The target is the type IV secretion protein Rhs from Neisseriaceae, possibly a single domain of it.

Target sequence: MANPAAAAQMKAVRGLSAAEIALAQTVFQHGIDYAAVRIYAGAWWLRSPNMAVAPGNGIYFPPAHCCADFAAGSLGQQAWLIHELTHVWQHQQGFPLWWGGLLLGLRGAYLRRRGYRYPPPVQIAHLGCLNMEQQADVLAHYFLACQPAHTPYQPHIPQYRRLLRPFWANPHDARLLPRY

Starting minibinder sequence: YDDDDDDDDDDKVIAMFAKILKFVLDNGGDDGDDSRYQLFLLLIEAEDLIYKVNGDDDDYFYFFF

Computed backbone of the complex, before any changes:
Amino acid sequence: MANPAAAAQMKAVRGLSAAEIALAQTVFQHGIDYAAVRIYAGAWWLRSPNMAVAPGNGIYFPPAHCCADFAAGSLGQQAWLIHELTHVWQHQQGFPLWWGGLLLGLRGAYLRRRGYRYPPPVQIAHLGCLNMEQQADVLAHYFLACQPAHTPYQPHIPQYRRLLRPFWANPHDARLLPRY
Amino acid sequence: YDDDDDDDDDDKVIAMFAKILKFVLDNGGDDGDDSRYQLFLLLIEAEDLIYKVNGDDDDYFYFFF
């Protein structure tokens, strides 16, 4: 049997493509160490066909939803990548995602997406007012708002930009870290 | 038979996260291979319970976790 370290390396599918990085940079600019990101098509512990998990610099998609290049995928697939890359940013800034996720689970956040919903952007004072899943959806929805074929998020572009402006100014600012 | 299973399923999801918390506290943050493997088994159970509550017909494949 191969040693565990070699087996773990053999499970890594790929890094981000140049096109995927370009797509992500429209939202995160230089706030993510993109070279550290690894995309995995499934894992033995990922049994849900509809759930992606980003526990660190790795993003685990269900195999049926792991695009060879998300930049060539649908807008929904691209927004999903942006959502998971937000968790990579949170991890890279020192937020303990596993603990945050556990606390959200205890509050029922994953029941019918209760913990993902956020108020209209005009009512949100600061990104740090949001939990980790709300932040990821805000950034994914901002991405969709900026696409030419999109509808419900586009009217809120000025408010999304207001929320993201502190991120663009300093993505390492601890006040941007999500609420528990 | 009249059954309010939706509330019971929600409670099972929350109870599963409480079980994960208890496991983490009982093991003192031990990140050895055996403890990590057991934690992943608990996560699989949580995934199954969440799937039962949310179903596979929802359009949430692009907004997971």
């Amino acid at each position: 049997m191969a040693n565990p370290a070699a087996a773990a390396q053999m499970k890594a599918v790929r890094g981000l493509s140049a096109a995927e990085i370009a797509l992500a940079q429209t939202v995160f600019q230089h706030g993510i160490d993109y070279a550290a990101v690894r995309i995995y098509a499934g894992a033995w512990w990922l049994r849900s066909p509809n759930m992606a998990v980003a526990p660190g610099n790795g993003i685990y998609f269900p195999p049926a939803h792991c695009c060879a290049d998300f930049a060539a995928g649908s807008l929904g697939q691209q927004a999903w990548l942006i959502h998971e890359l937000t968790h990579v940013w949170q991890h890279q800034q020192g937020f303990p995602l596993w603990w945050g996720g556990l606390l959200l689970g205890l509050r029922g956040a994953y029941l019918r997406r209760r913990g993902y919903r956020y108020p209209p952007p005009v009512q949100i004072a600061h990104l740090g007012c949001l939990n980790m899943e709300q932040q990821a959806d805000v950034l994914a929805h901002y991405f969709l708002a900026c696409q030419p074929a999109h509808t419900p998020y586009q009217p809120h572009i000025p408010q999304y930009r207001r929320l993201l402006r502190p991120f663009w100014a300093n993505p390492h600012d601890a006040r941007l870290l999500p609420r528990y | 038979y009249d059954d309010d299973d939706d509330d019971d399923d929600d409670d099972k999801v929350i109870a599963m996260f409480a079980k994960i918390l208890k496991f983490v506290l009982d093991n003192g943050g031990d990140d050895g291979d055996d403890s990590r493997y057991q934690l992943f088994l608990l996560l699989i159970e949580a995934e199954d319970l969440i799937y039962k509550v949310n179903g596979d017909d929802d359009d949430y494949f692009y907004f997971f976790f």

All structures and outcomes here are computed predictions, with no measured affinities behind them.

## Trial 1: positions 20 and 64

I20L + F64Y scores below the starting design, which remains the current lead. In the binder's first helix, Ile20 packs against target Leu102, whereas leucine only grazes it. In the binder's C-terminal strand, Tyr64 settles against target Ala54, His87, Leu97 and Met132, improving on the phenylalanine's glancing contacts. That gain may be outweighed by the looser helix, where Ile14 also leaves target Gly108.

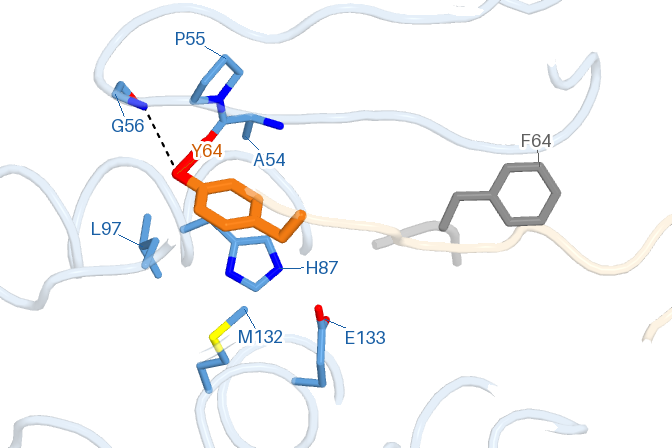
F64Y near target Ala54, His87, Leu97 and Met132, with the old side chain in gray, the new one in orange and target residues in blue. Here and below, any dashes link polar atoms that lie close in one sampled model; the text follows the consensus of the predictions, so the two can differ.

## Trial 2: positions 40 and 63

F40R + F63Y also scores below the current lead. Arg40, in the binder's second helix, keeps the phenylalanine's contacts with target Trp44 and Trp45, but brings a charge to a greasy patch, a possible cost. In the strand, Phe63 only brushes target Trp80, His83, Arg113 and Tyr116, and Tyr63 lies against Met51 instead.

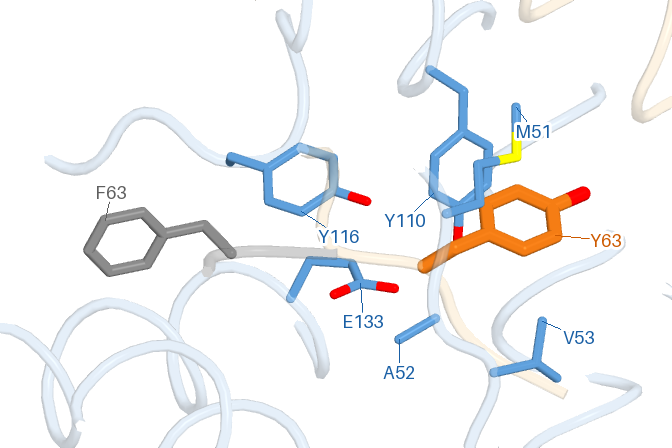
F63Y with target Met51, Ala52, Val53 and Tyr110.

## Trial 3: positions 50 and 63

I50V + F63S scores above the current lead and takes its place. The smaller Val50, in the second helix, rests on target Tyr110 rather than Met51. Ser63 replaces a loosely held ring with a hydroxyl that hydrogen-bonds to target Glu84, suggesting that this site suits a small polar group.

Elsewhere, binder Leu21, Leu39 and Phe40 pick up target Leu106, Trp98 and Pro55, respectively, while binder Ile14 and Phe17 give up some packing. Either substitution could be responsible, and both are carried forward.

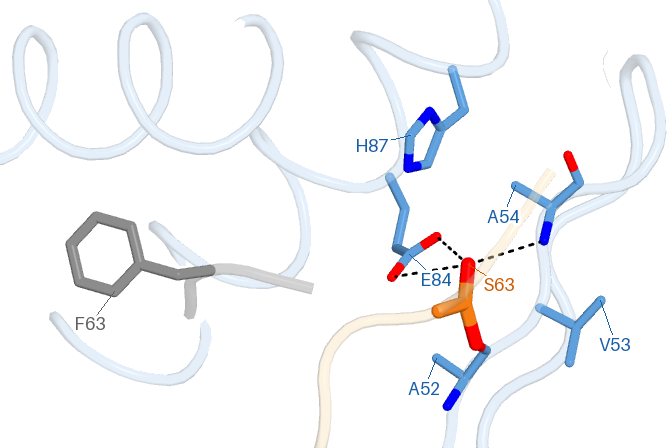
F63S with target Ala52, Glu84 and His87.

## Trial 4: positions 44 and 54

With I44V + N54Y, both in the second helix, the design scores far below the current lead. Binder Asn54 hydrogen-bonds to the backbone of target Tyr110 and Arg112. Tyrosine packs against Leu111 and Arg112 but loses those bonds, probably because it cannot mimic a short amide. Shortening Ile44 to valine keeps target Trp45 within reach but not Val53.

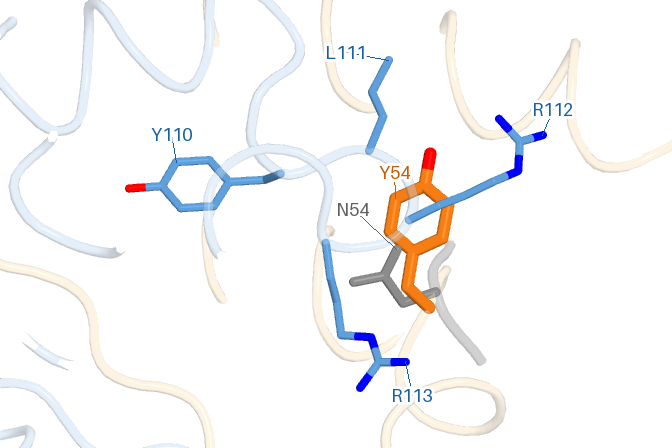
N54Y beside target Tyr110, Leu111, Arg112 and Arg113.

## Trial 5: positions 47 and 51

E47Q + Y51I scores below the current lead. Binder Glu47 lies against target Met51 and Tyr110, while Gln47 instead hydrogen-bonds to the backbone of Trp45 and Arg47. One helical turn along, binder Tyr51 covers the target loop of Ser48, Pro49 and Asn50 and hydrogen-bonds to Asn50. Isoleucine, with neither ring nor hydroxyl, retains only Ser48, a plausible source of the decline.

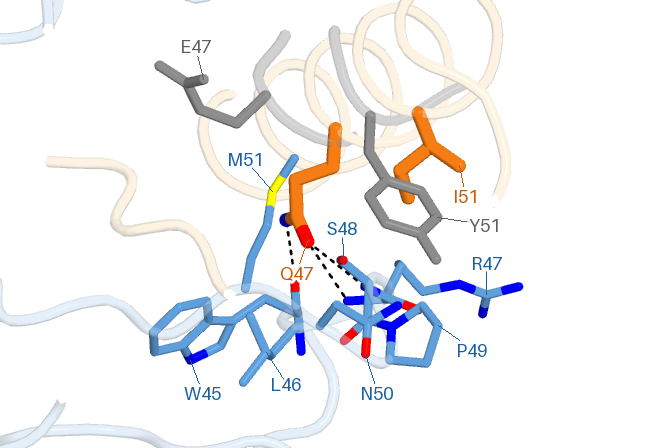
E47Q + Y51I along the target stretch from Trp45 to Met51.

## Trial 6: positions 21 and 63

L21G + S63F yields a design that scores far below the current lead. Binder Leu21 fits against Trp99, Leu102 and Leu106 on a target helix. Glycine hardly reaches Leu102 and also tends to destabilize helices. Restoring Phe63 removes the hydrogen bond to target Glu84 and offers only faint contacts in return. Both changes could hurt.

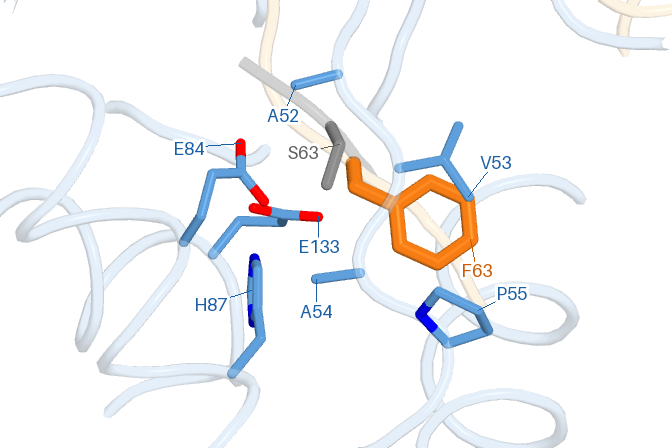
S63F with target Ala52, Val53, Ala54 and Glu84.

## Trial 7: positions 40 and 63

F40L + S63F likewise scores far below the current lead. Binder Phe40 spans target Trp45, Val53 and Pro55, but the smaller leucine meets only Trp44. This time Phe63 does pack, against target Trp80, His83 and Tyr116, and its backbone hydrogen-bonds to Tyr116. The Glu84 bond is again missing, which hints that aromatic packing is a poor substitute for it.

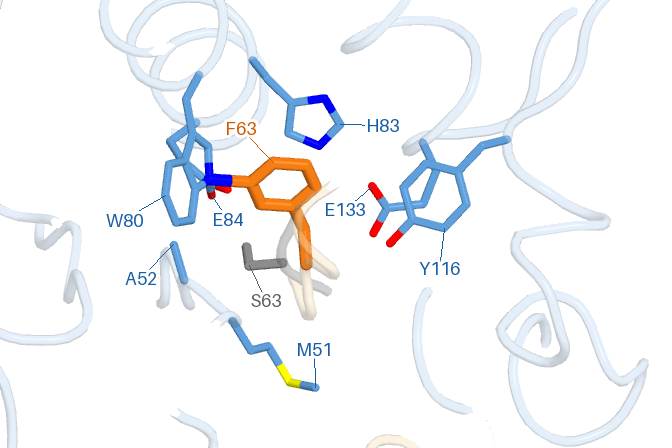
S63F with target Trp80, His83, Glu84 and Tyr116.

## Trial 8: positions 20 and 53

The I20Y + V53W variant scores far below the current lead, and its placement on the target cannot be predicted reliably. In the lead, binder Ile20 and Val53 rest against target Leu102 and Leu111, respectively. Large rings may crowd these compact contacts, though no dependable structure shows it.

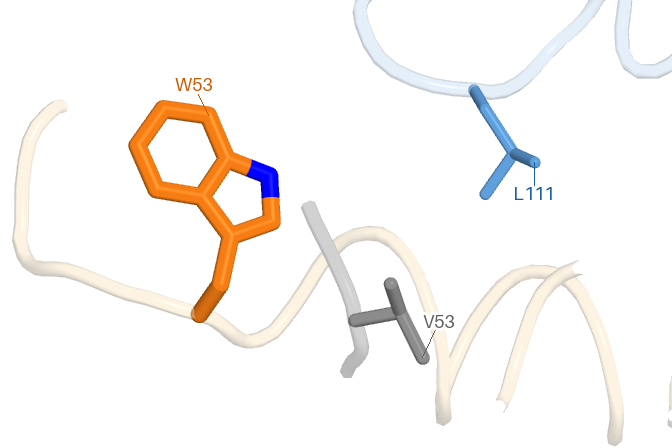
V53W near target Leu111, with the variant laid onto the earlier design's pose.

## Trial 9: positions 17 and 20

F17Y + I20L, both in the first helix, scores below the current lead. Tyr17 covers target Leu102, Gly105 and Leu106 just as phenylalanine does, and Leu20 keeps Leu102. Farther off, binder Val53 loses target Leu111, and binder Tyr62 loses target Tyr116. The local contacts do not explain the drop, although I20L also features in trial 1.

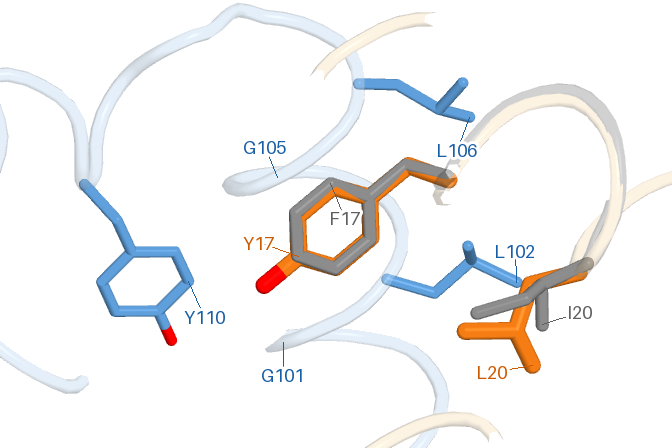
F17Y + I20L facing target Leu102, Gly105 and Leu106.

## Trial 10: positions 10 and 65

D10E + F65H scores far below the current lead. In the first helix, Glu10 preserves the aspartate's contact with target Leu111 and salt bridge to Arg112, and adds a bridge to Arg114. The likelier problem is at the binder's C-terminus, where Phe65 nestles against target Pro55, Leu97 and Trp98 and makes a backbone hydrogen bond with Ala54. The more polar histidine only skims this hydrophobic patch and loses the bond.

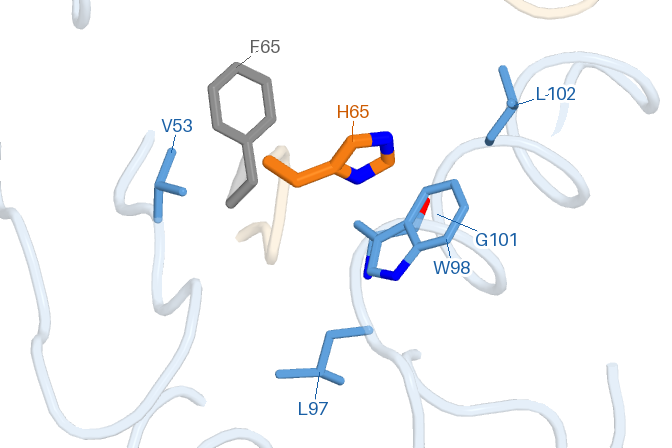
F65H near target Val53, Leu97 and Trp98.

## Trial 11: positions 13 and 51

For V13M + Y51S, the result is a score far below the current lead's, with no trustworthy binding pose. Serine has a hydroxyl but is probably too short to cover target Ser48, Pro49 and Asn50 as binder Tyr51 does. Methionine may also fit poorly where binder Val13 meets target Leu111.

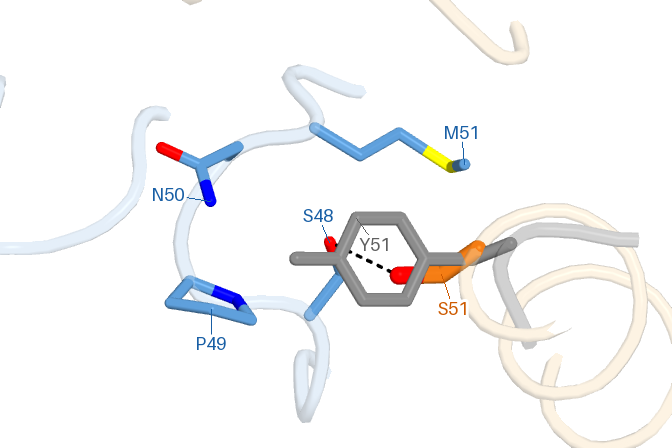
Y51S beside target Ser48, Pro49 and Asn50.

## Trial 12: positions 17 and 61

F17S + F61M scores far below the current lead and leaves the pose uncertain. Serine removes the ring that binder Phe17 lays over target Leu102, Gly105 and Leu106. That seems the greater loss, since Phe61, in the loop before the binder's strand, only lightly touches target Asn50 and Trp80.

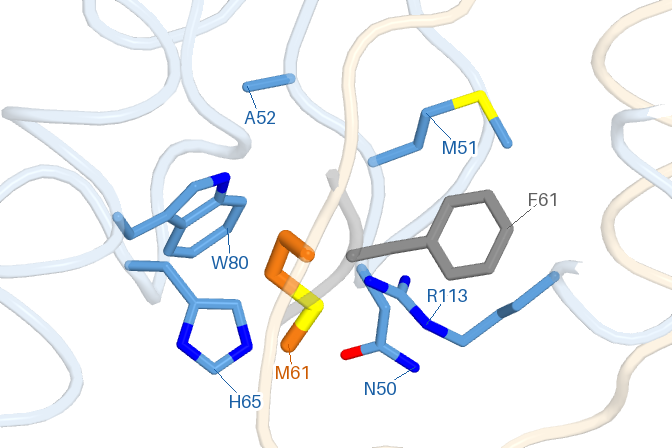
F61M with target Asn50, His65 and Trp80.

## Trial 13: positions 50 and 60

Combining V50E + Y60A gives a design that scores far below the current lead and cannot be placed with confidence. Glutamate puts a charge where binder Val50 meets target Tyr110, and burying it could be costly. Alanine strips the ring from the binder's loop residue Tyr60, which has only marginal contact with target Asn50.

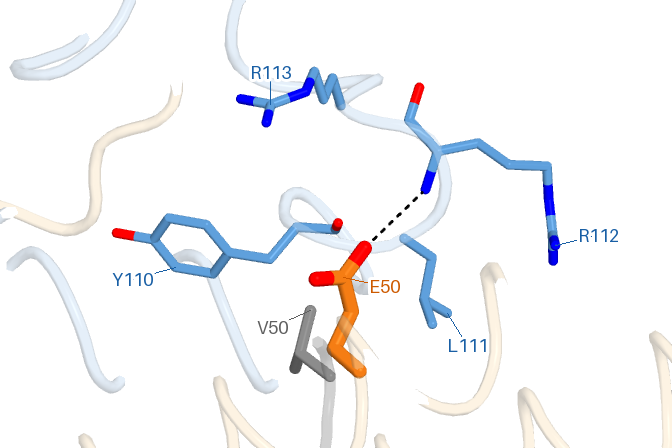
V50E near target Tyr110, Leu111 and Arg112.

## Trial 14: positions 51 and 61

Y51F + F61E scores far below the current lead. Phe51 still covers target Ser48 and Pro49, but loses the tyrosine's packing and hydrogen bond with Asn50. Glu61 gains packing on target Trp80 and a backbone hydrogen bond to Arg113, while binder Phe40, Leu41 and Leu43 all shed contacts. The missing hydroxyl may matter, as may extra charge in an already acidic loop.

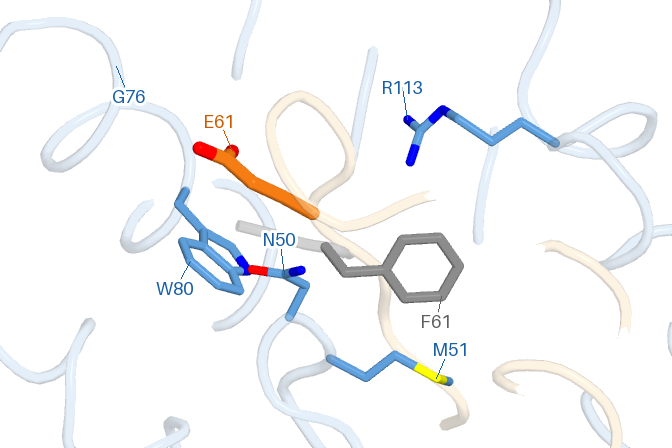
F61E with target Asn50, Trp80 and Arg113.

## Trial 15: positions 53 and 62

V53F + Y62Q scores far below the current lead as well. Phe53 finds no stable contact to replace the valine's hold on target Leu111, so, as with tryptophan, a ring seems ill suited here. In the strand, Gln62 trades the tyrosine's contact with target Tyr116 for packing on Met51 and backbone hydrogen bonds with Ala52 and Trp80. Meanwhile, binder Leu39, Phe40 and Leu41 each lose a contact.

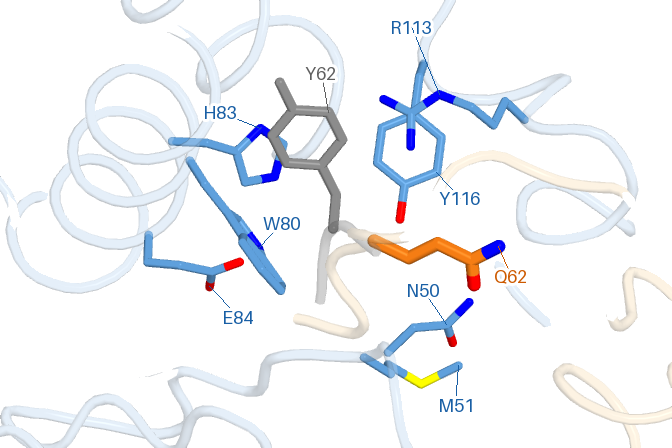
Y62Q with target Met51, Trp80 and Tyr116.

## Trial 16: positions 17 and 47

F17Y + E47Q scores above the current lead and replaces it. Tyr17 keeps the packing on target Leu102, Gly105 and Leu106, and Gln47 stays against target Met51 and Tyr110. These unchanged contacts do not explain the gain, though a neutral amide may sit more comfortably than a carboxylate on that largely nonpolar surface.

Each substitution has already appeared in a lower-scoring pair. This casts suspicion on their earlier partners, I20L and Y51I, but neither F17Y nor E47Q is tested alone.

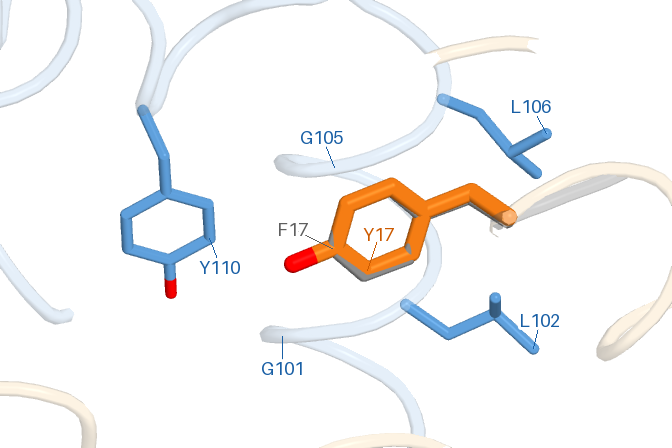
F17Y facing target Leu102, Gly105 and Leu106.

## The best design

The trial 16 design is the best overall. It carries F17Y + E47Q + I50V + F63S, scores far above the starting design and has a confidently predicted interface.

Final sequence: YDDDDDDDDDDKVIAMYAKILKFVLDNGGDDGDDSRYQLFLLLIEAQDLVYKVNGDDDDYFYSFF

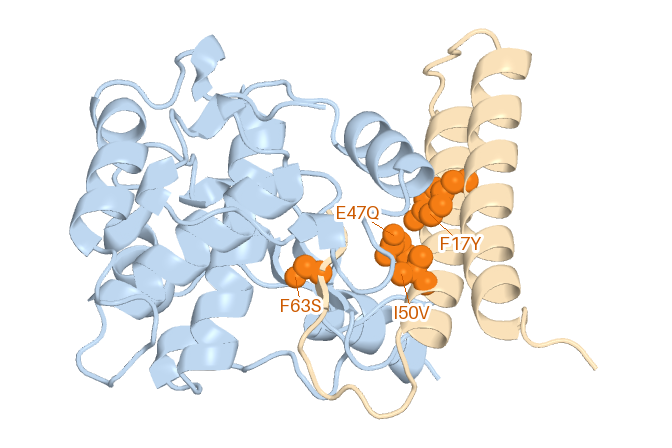
The whole final complex, with the target in pale blue, the binder in pale orange and side chains that differ from the start as orange spheres.

## What the target wants from a binder

Because every trial pairs substitutions, preferences at single positions are inferences. The predictions favor hydrophobic cover for the target helix bearing Trp99, Leu102 and Leu106, supplied by a ring at binder position 17, Ile20 and Leu21. Near target Tyr110 and Leu111, they favor compact valines at binder positions 13, 50 and 53, with Asn54 bonding to the target backbone and Asp10 pairing with target Arg112. Binder Phe40 and Ile44 cover target Trp45 and Val53, neutral Gln47 lies against Met51, and Tyr51 offers both ring and hydroxyl to the loop around Asn50.

In the final model, the binder's tail pairs backbone to backbone with the target from Asn50 to Ala54. Here the predictions favor a small hydrogen-bonding Ser63 facing target Glu84, and a hydrophobic Phe65 against target Pro55, Leu97 and Trp98.

They disfavor rings at binder positions 53, 54 and 63, charges at 40 and 50, shrinking the side chains at 17, 21, 40 and 44, and replacing Ile20, Tyr51 or Phe65. New contacts at one position often accompany a lower score when established packing or hydrogen bonds are lost elsewhere.